Researcher: The target is the bacterial endoribonuclease YoeB: MARTLQWDFDAWEDYLYWQSYDKKILKRINQLIKDIIRNPFDGIGKPEPLKKNLAGLWSRRIDDEHRIVYIIESDVIIILSCRGHYN

The starting minibinder is: ELEWLERYRPTFTITDGDEDDDDDALVVAVARDVETGEVVAAAEIPFGDDDFIADALDRLEEAVQ

Structure prediction before any mutation:
């Protein structure tokens, strides 16, 4: 599978935050992203589709507090957020 | 500093290995200037590396320097 991983600007800032703040969470995010690339709709982190205004987006659990939010468009996976829970 | 990552936000392309052999796949990480679109660095990391994003960033940072 040839897939491209891209980052929304806010998601990239979230990623860099974790790189400086907490490497355990960063490692969890890396594991989630690898699994998303392999299996966008199933896998670790209890993937679930978001609803309402966020229809088309997916979420996986980083921990109790934080989620990774992403969208799949053809061969591209775009990370939209990886810090926080309430948007 | 991480300021280079905001200007040269990387993209990662995963080349498919054999059908079920994800560990054989390669990740091509590319740093592009967000203003010009020009490729300024590239690195290849095995997709089987659980830390492939971090390893790619280390390689790209060194190459961008």
């Amino acid at each position: 599978m040839a897939r491209t991983l891209q980052w929304d600007f806010d998601a990239w800032e979230d990623y860099l935050y974790w790189q400086s703040y907490d490497k355990k969470i960063l490692k969890r995010i890396n594991q989630l992203i690898k699994d998303i690339i392999r299996n966008p709709f199933d896998g670790i982190g209890k993937p679930e589709p978001l609803k309402k205004n966020l229809a088309g987006l997916w979420s996986r659990r980083i921990d109790d507090e934080h989620r990774i939010v992403y969208i799949i468009e053809s061969d591209v996976i775009i990370i939209l957020s990886c810090r926080g829970h309430y948007n | 500093e991480l300021e280079w990552l905001e200007r040269y936000r990387p993209t990662f392309t995963i080349t498919d290995g054999d059908e079920d052999d994800d560990d054989d796949a390669l990740v091509v990480a590319v740093a592009r200037d967000v203003e010009t679109g020009e490729v300024v660095a590239a690195a290849e990391i095995p997709f089987g590396d659980d830390d492939f994003i971090a390893d790619a960033l280390d390689r790209l940072e060194e190459a961008v320097q």

Modeller: All structures and outcomes here are computed predictions, not measurements.

Researcher: Is binding lost with F12D/T13Q?

Modeller: Yes, predicted binding declines sharply. In the binder's first strand, F12 pairs its backbone with target L5 and rests against it, while T13 only grazes target R3 and T4. The variant has no reliable pose, but a charged aspartate probably suits that hydrophobic spot poorly. The starting design remains the current lead.

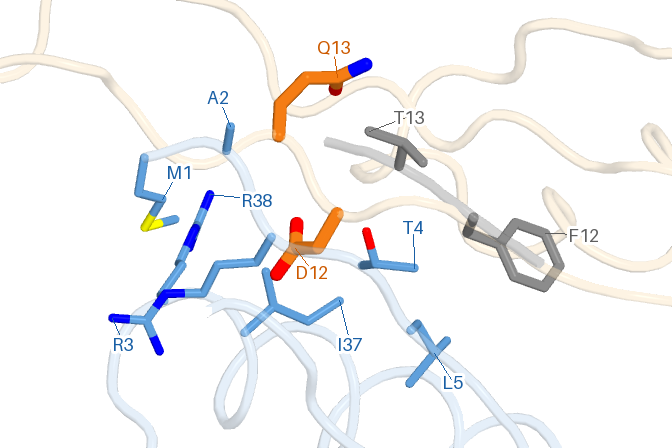
F12D/T13Q is overlaid on the earlier pose near target R3, T4 and L5, with old side chains gray, new ones orange and target residues blue. These views use one predicted model apiece and draw its polar contacts as dashes; the text goes by what most predictions agree on, which may be fewer bonds.

Researcher: If the binder carried I14V/D23E, would its binding get stronger?

Modeller: No, it is expected to stay about the same. Binder V14 keeps the strand's backbone bond to target R3, trading contact with I37 for M1 and R3. Binder loop residue 23 loses its salt bridge to target R38, so that bridge seems dispensable. Neither mutation is kept.

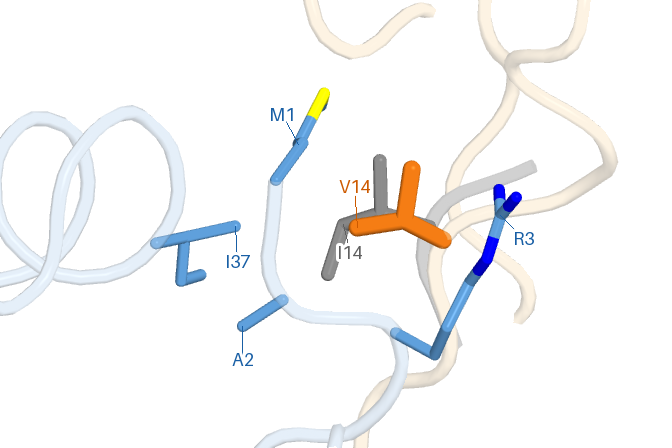
I14V is shown with target M1, R3 and I37.

Researcher: Is E6G/D16T harmful or helpful?

Modeller: Neither, by prediction. Glycine removes a negative charge in the binder's first helix near target E13, and T16, in the binder's first strand, gains hydrogen bonds to the backbone of target M1. Both look useful, so the contacts don't explain the flat result. The current lead stands.

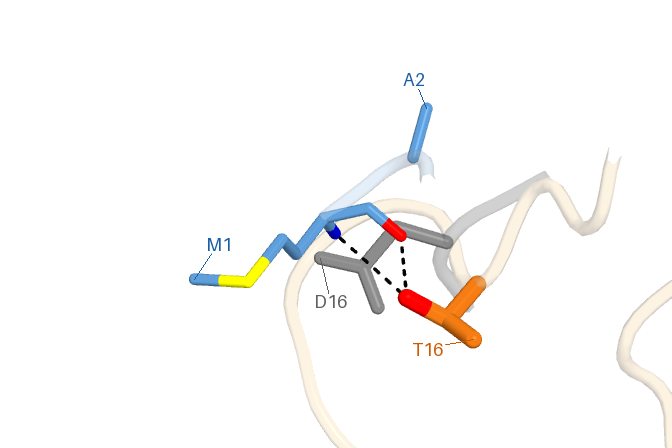
D16T is shown beside target M1 and A2.

Researcher: True or false: F12T/D50Y would cost the binder some binding.

Modeller: True, the predicted loss is large, and the design is dropped. Its placement is uncertain, but threonine removes the ring that lies against target L5, and tyrosine removes the binder loop charge that pairs with target K34. Either could be responsible.

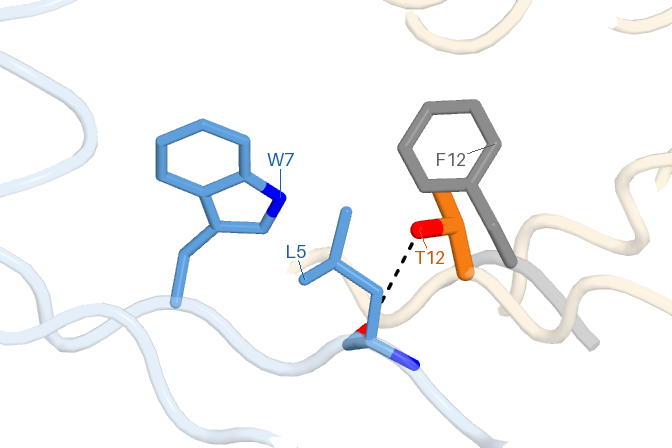
F12T is shown with target L5 and W7.

Researcher: Is D50H/D51H likely to gain or lose affinity?

Modeller: It is predicted to lose affinity, and is set aside with no dependable pose. In the current lead's loop, D50 bridges to target K34, while D51 brushes target K27 and N30. Mostly neutral histidines would plausibly attract those lysines less.

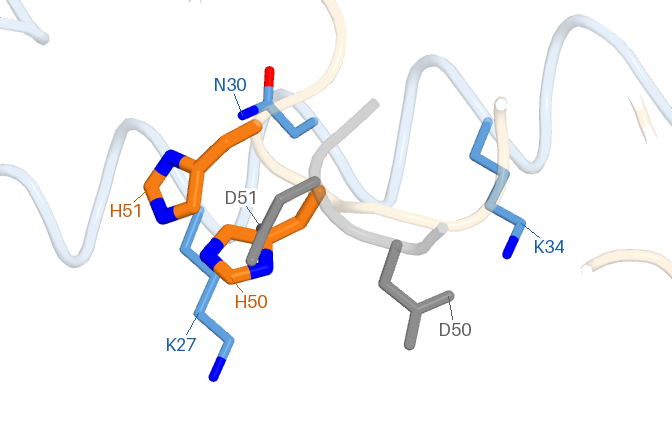
D50H/D51H is shown near target K27, N30 and K34.

Researcher: Is T13Q/I53Q worth pursuing for binding?

Modeller: No, it is modelled to bind worse. Binder T13 is peripheral, but I53, in the second helix, nestles against target Y15 and I33. A polar amide may fit that greasy patch badly, though the new contacts can't be assigned.

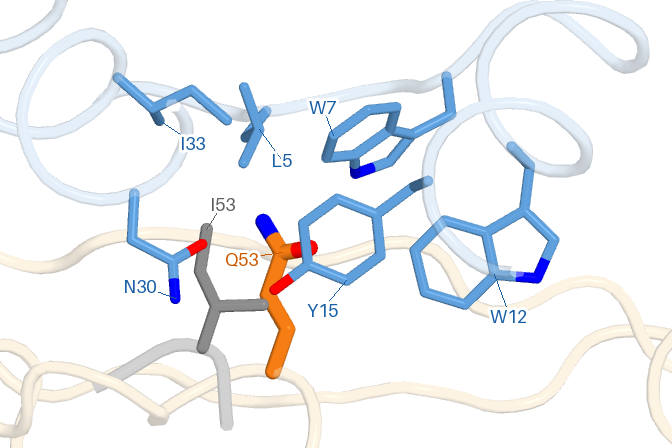
I53Q is shown among target W7, W12, Y15 and I33.

Researcher: Is binding lost with P10R/F12Q?

Modeller: Yes, computed binding falls steeply, so the current lead stays. Binder P10 and F12 lie against target W12 and L5 respectively. No trustworthy pose emerges, but making both strand residues polar probably sacrifices hydrophobic packing.

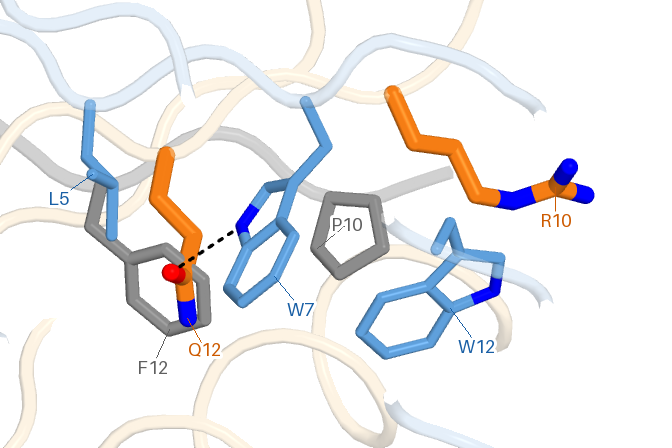
P10R/F12Q is shown with target L5, W7 and W12.

Researcher: If the binder carried D51H/L57F, would it bind more strongly?

Modeller: No, predicted binding weakens instead, and neither mutation is kept. Binder L57, in the second helix, touches target W12. Phenylalanine may fit there differently, or losing the loop charge near target K27 may matter; the pose is too uncertain to tell.

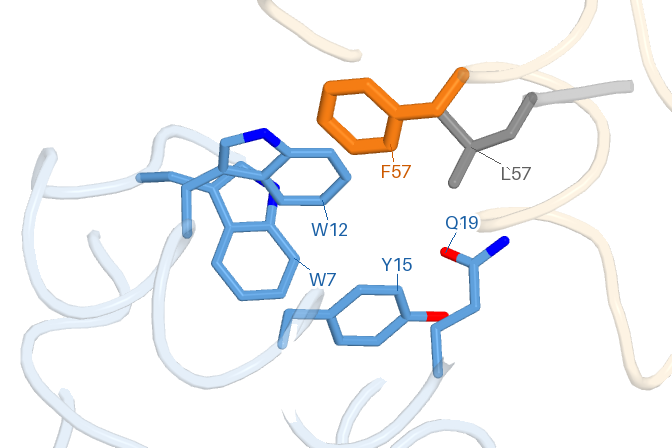
L57F is shown near target W12, Y15 and Q19.

Researcher: Is D50L/I53F harmful or helpful?

Modeller: Harmful, the predictions suggest, so it is discarded. Leucine cannot form binder D50's salt bridge with target K34, and a rigid ring may crowd the space binder I53 fills beside target Y15 and I33. Without a reliable pose, that remains inference.

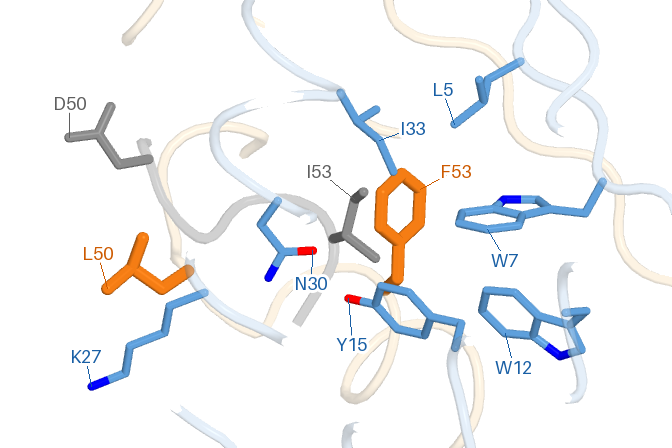
D50L/I53F is shown with target Y15, K27, N30 and I33.

Researcher: True or false: D49W/L57H would cost some binding.

Modeller: True, modelled binding drops, and the current lead holds. The variant can't be placed with confidence. It loses a loop acid at the fringe of target K34 and swaps the leucine against target W12 for a more polar ring, and either might hurt.

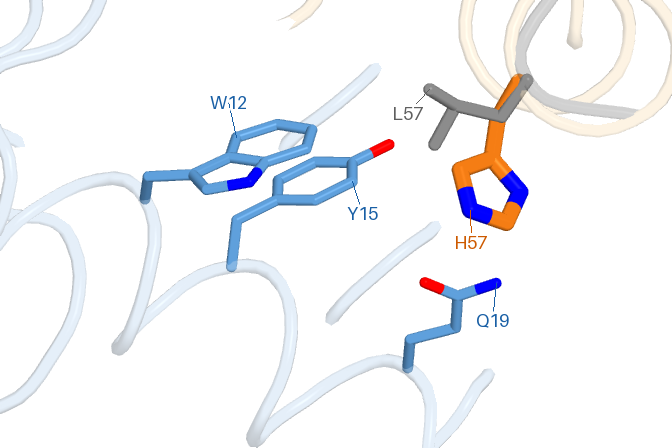
L57H is overlaid on the earlier pose beside target W12, Y15 and Q19.

Researcher: Is F12W/F47I likely to gain or lose affinity?

Modeller: It is expected to lose affinity, and is not carried forward. In the current lead, loop residue F47 lies across target K34, I37 and R38, and its backbone hydrogen-bonds to K34. Isoleucine may cover less of that surface, while tryptophan may be too bulky where binder F12 meets target L5. The variant's own contacts are unresolved.

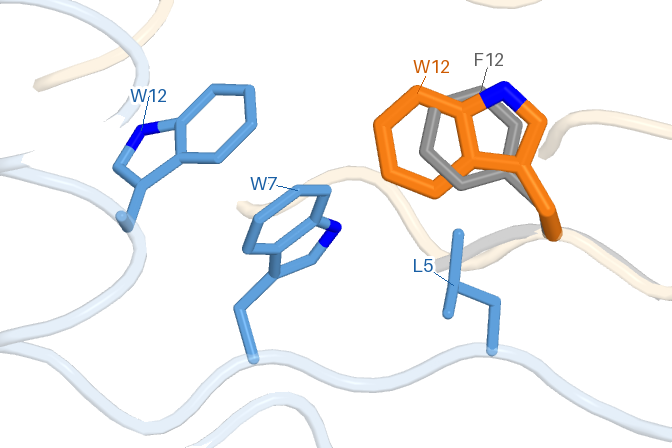
F12W is shown with target L5, W7 and W12.

Researcher: Is D16F/L57W worth pursuing for binding?

Modeller: Yes, it is predicted to bind far better. Where binder D16 hardly reaches target M1, F16 pairs with its backbone and presses against M1 and I37. Binder W57 keeps contact with target W12 and extends to L16. Elsewhere, binder D22 gains a salt bridge to target K34 as D23 loses its own to target R38. Burying more hydrophobic surface probably helps, though neither mutation can be credited alone. This design becomes the current lead.

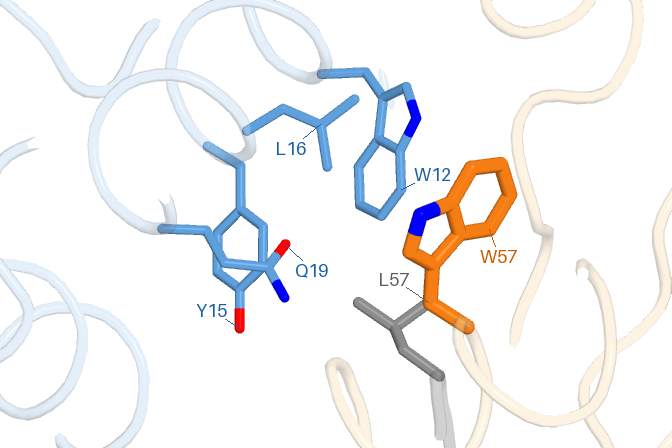
L57W is shown with target W12, Y15, L16 and Q19.

Researcher: Is binding lost with E6R/F16N?

Modeller: Yes, predicted binding declines a great deal. Binder R6 turns a like-charge encounter with target E13 into a salt bridge, but binder N16 holds none of the phenylalanine's contacts with target M1 and I37. Binder D22 also loses its bridge to target K34. The lost packing and backbone pairing plausibly outweigh the new charge pair, and the current lead is unchanged.

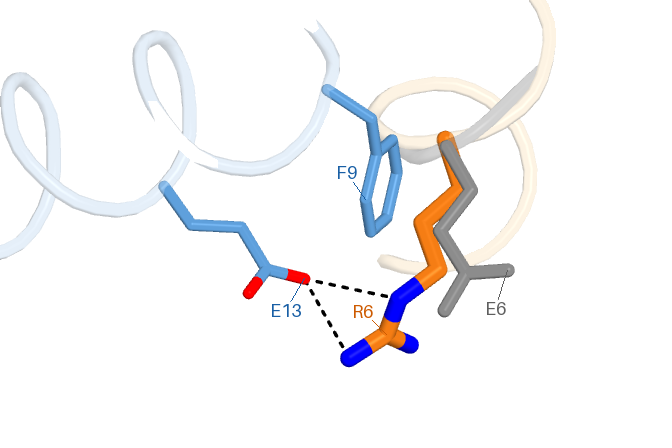
E6R is shown beside target F9 and E13.

Researcher: If the binder carried R9T/I45V, would its binding get stronger?

Modeller: Yes, it is computed to get stronger. Binder R9, in the first strand, hydrogen-bonds to the backbone of target W7 and lies along W7, D8, F9 and W12; threonine keeps only the last two. Binder residue 45, in the third strand, makes no lasting target contact either way. Binder P10 now meets target W7 and binder V34 meets target F9, although contacts with target L16 are lost. The shorter side chain may let its neighbours settle closer, but the contacts don't clearly explain the gain. Both mutations join the current lead.

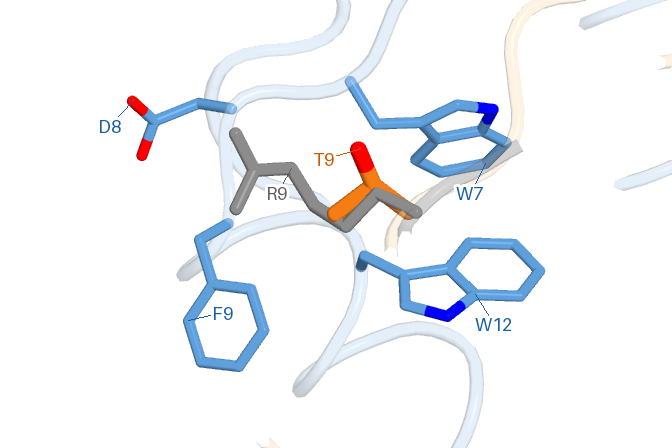
R9T is shown with target W7, D8, F9 and W12.

Researcher: Is D20E/W57F harmful or helpful?

Modeller: Very harmful, by prediction, so neither is kept. Binder loop residue 20 loses its salt bridge to target R38, though binder D23 picks one up. Binder F57 still touches target W12 and even adds L16, yet binder T9 and P10 give up contacts with the target's aromatic rings. The smaller ring or the longer acid may shift how the binder sits.

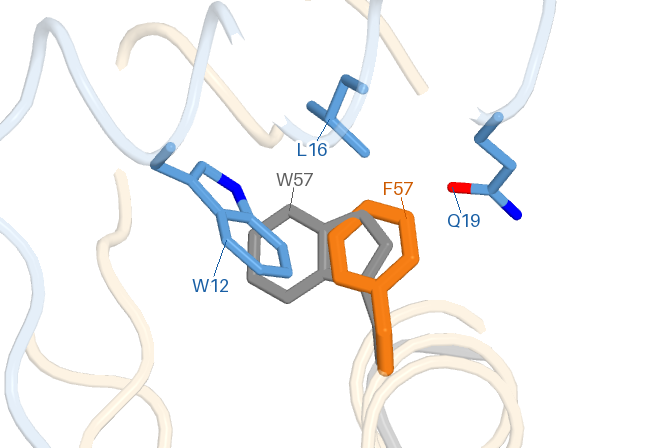
W57F is shown near target W12, L16 and Q19.

Researcher: True or false: F52L/A54Q would cost the binder some binding.

Modeller: True, modelled binding falls heavily, and the current lead remains. In the binder's second helix, F52 leans on target K34, while A54 just skims target Y15 and Q19. Leucine may cover the lysine's hydrocarbon stem less well, or glutamine may lack room, but there is no firm pose to decide between them.

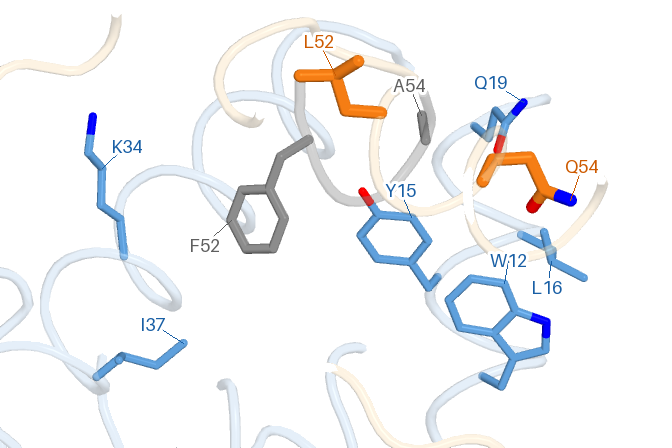
F52L/A54Q is shown with target Y15, Q19, K34 and I37.

Researcher: Is F16K/F47Y likely to gain or lose affinity?

Modeller: It is predicted to lose a great deal, and is dropped. Binder K16 only grazes target M1, giving up the backbone pairing and the packing against M1, I37 and R38. Binder Y47 retains most of its predecessor's contacts, losing target R38. The lysine looks the likelier culprit, as it puts a positive charge near a hydrophobic patch and an arginine, but the two effects aren't separated.

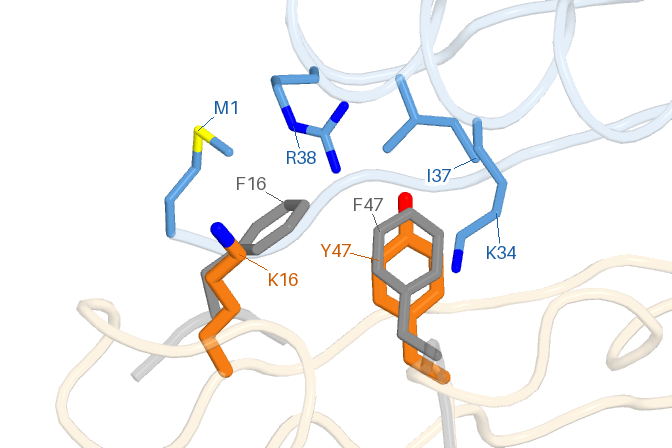
F16K/F47Y is shown with target M1, K34, I37 and R38.

Researcher: Which design is best overall?

Modeller: The one carrying R9T/D16F/I45V/L57W, predicted to bind far better than the start: ELEWLERYTPTFTITFGDEDDDDDALVVAVARDVETGEVVAAAEVPFGDDDFIADAWDRLEEAVQ

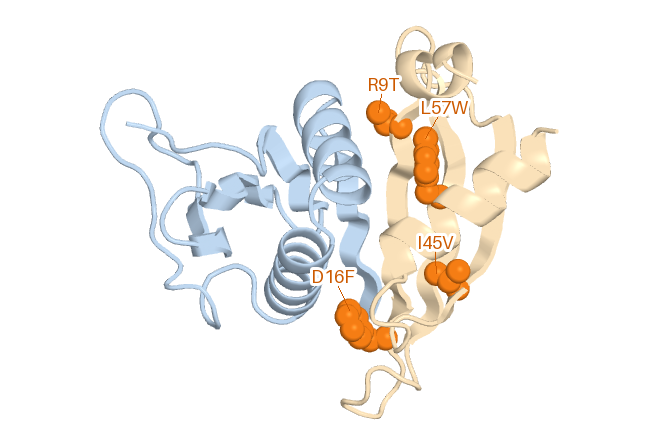
The whole final complex is shown with the target pale blue, the binder pale orange and the side chains of R9T/D16F/I45V/L57W as orange spheres.

Researcher: What does this target want from a binder?

Modeller: The predictions favor a strand whose residues 12, 14 and 16 pair backbones with target L5, R3 and M1, with phenylalanine at 12 and 16 and isoleucine or valine at 14. They also favor hydrophobic cover for target W7, F9, W12 and Y15, supplied by the binder's compact T9 and P10, aliphatic V34 and I53, and large W57. Around target K34 and R38, they favor binder rings F47 and F52 for packing, and aspartates at 20, 22 and 50 for salt bridges.

They argue against replacing binder F12, trading F16 for a polar residue, removing the acids at 49 to 51, making position 53 polar or aromatic, or putting phenylalanine or histidine at 57. Because the mutations come in pairs, each of these single-position preferences is an inference.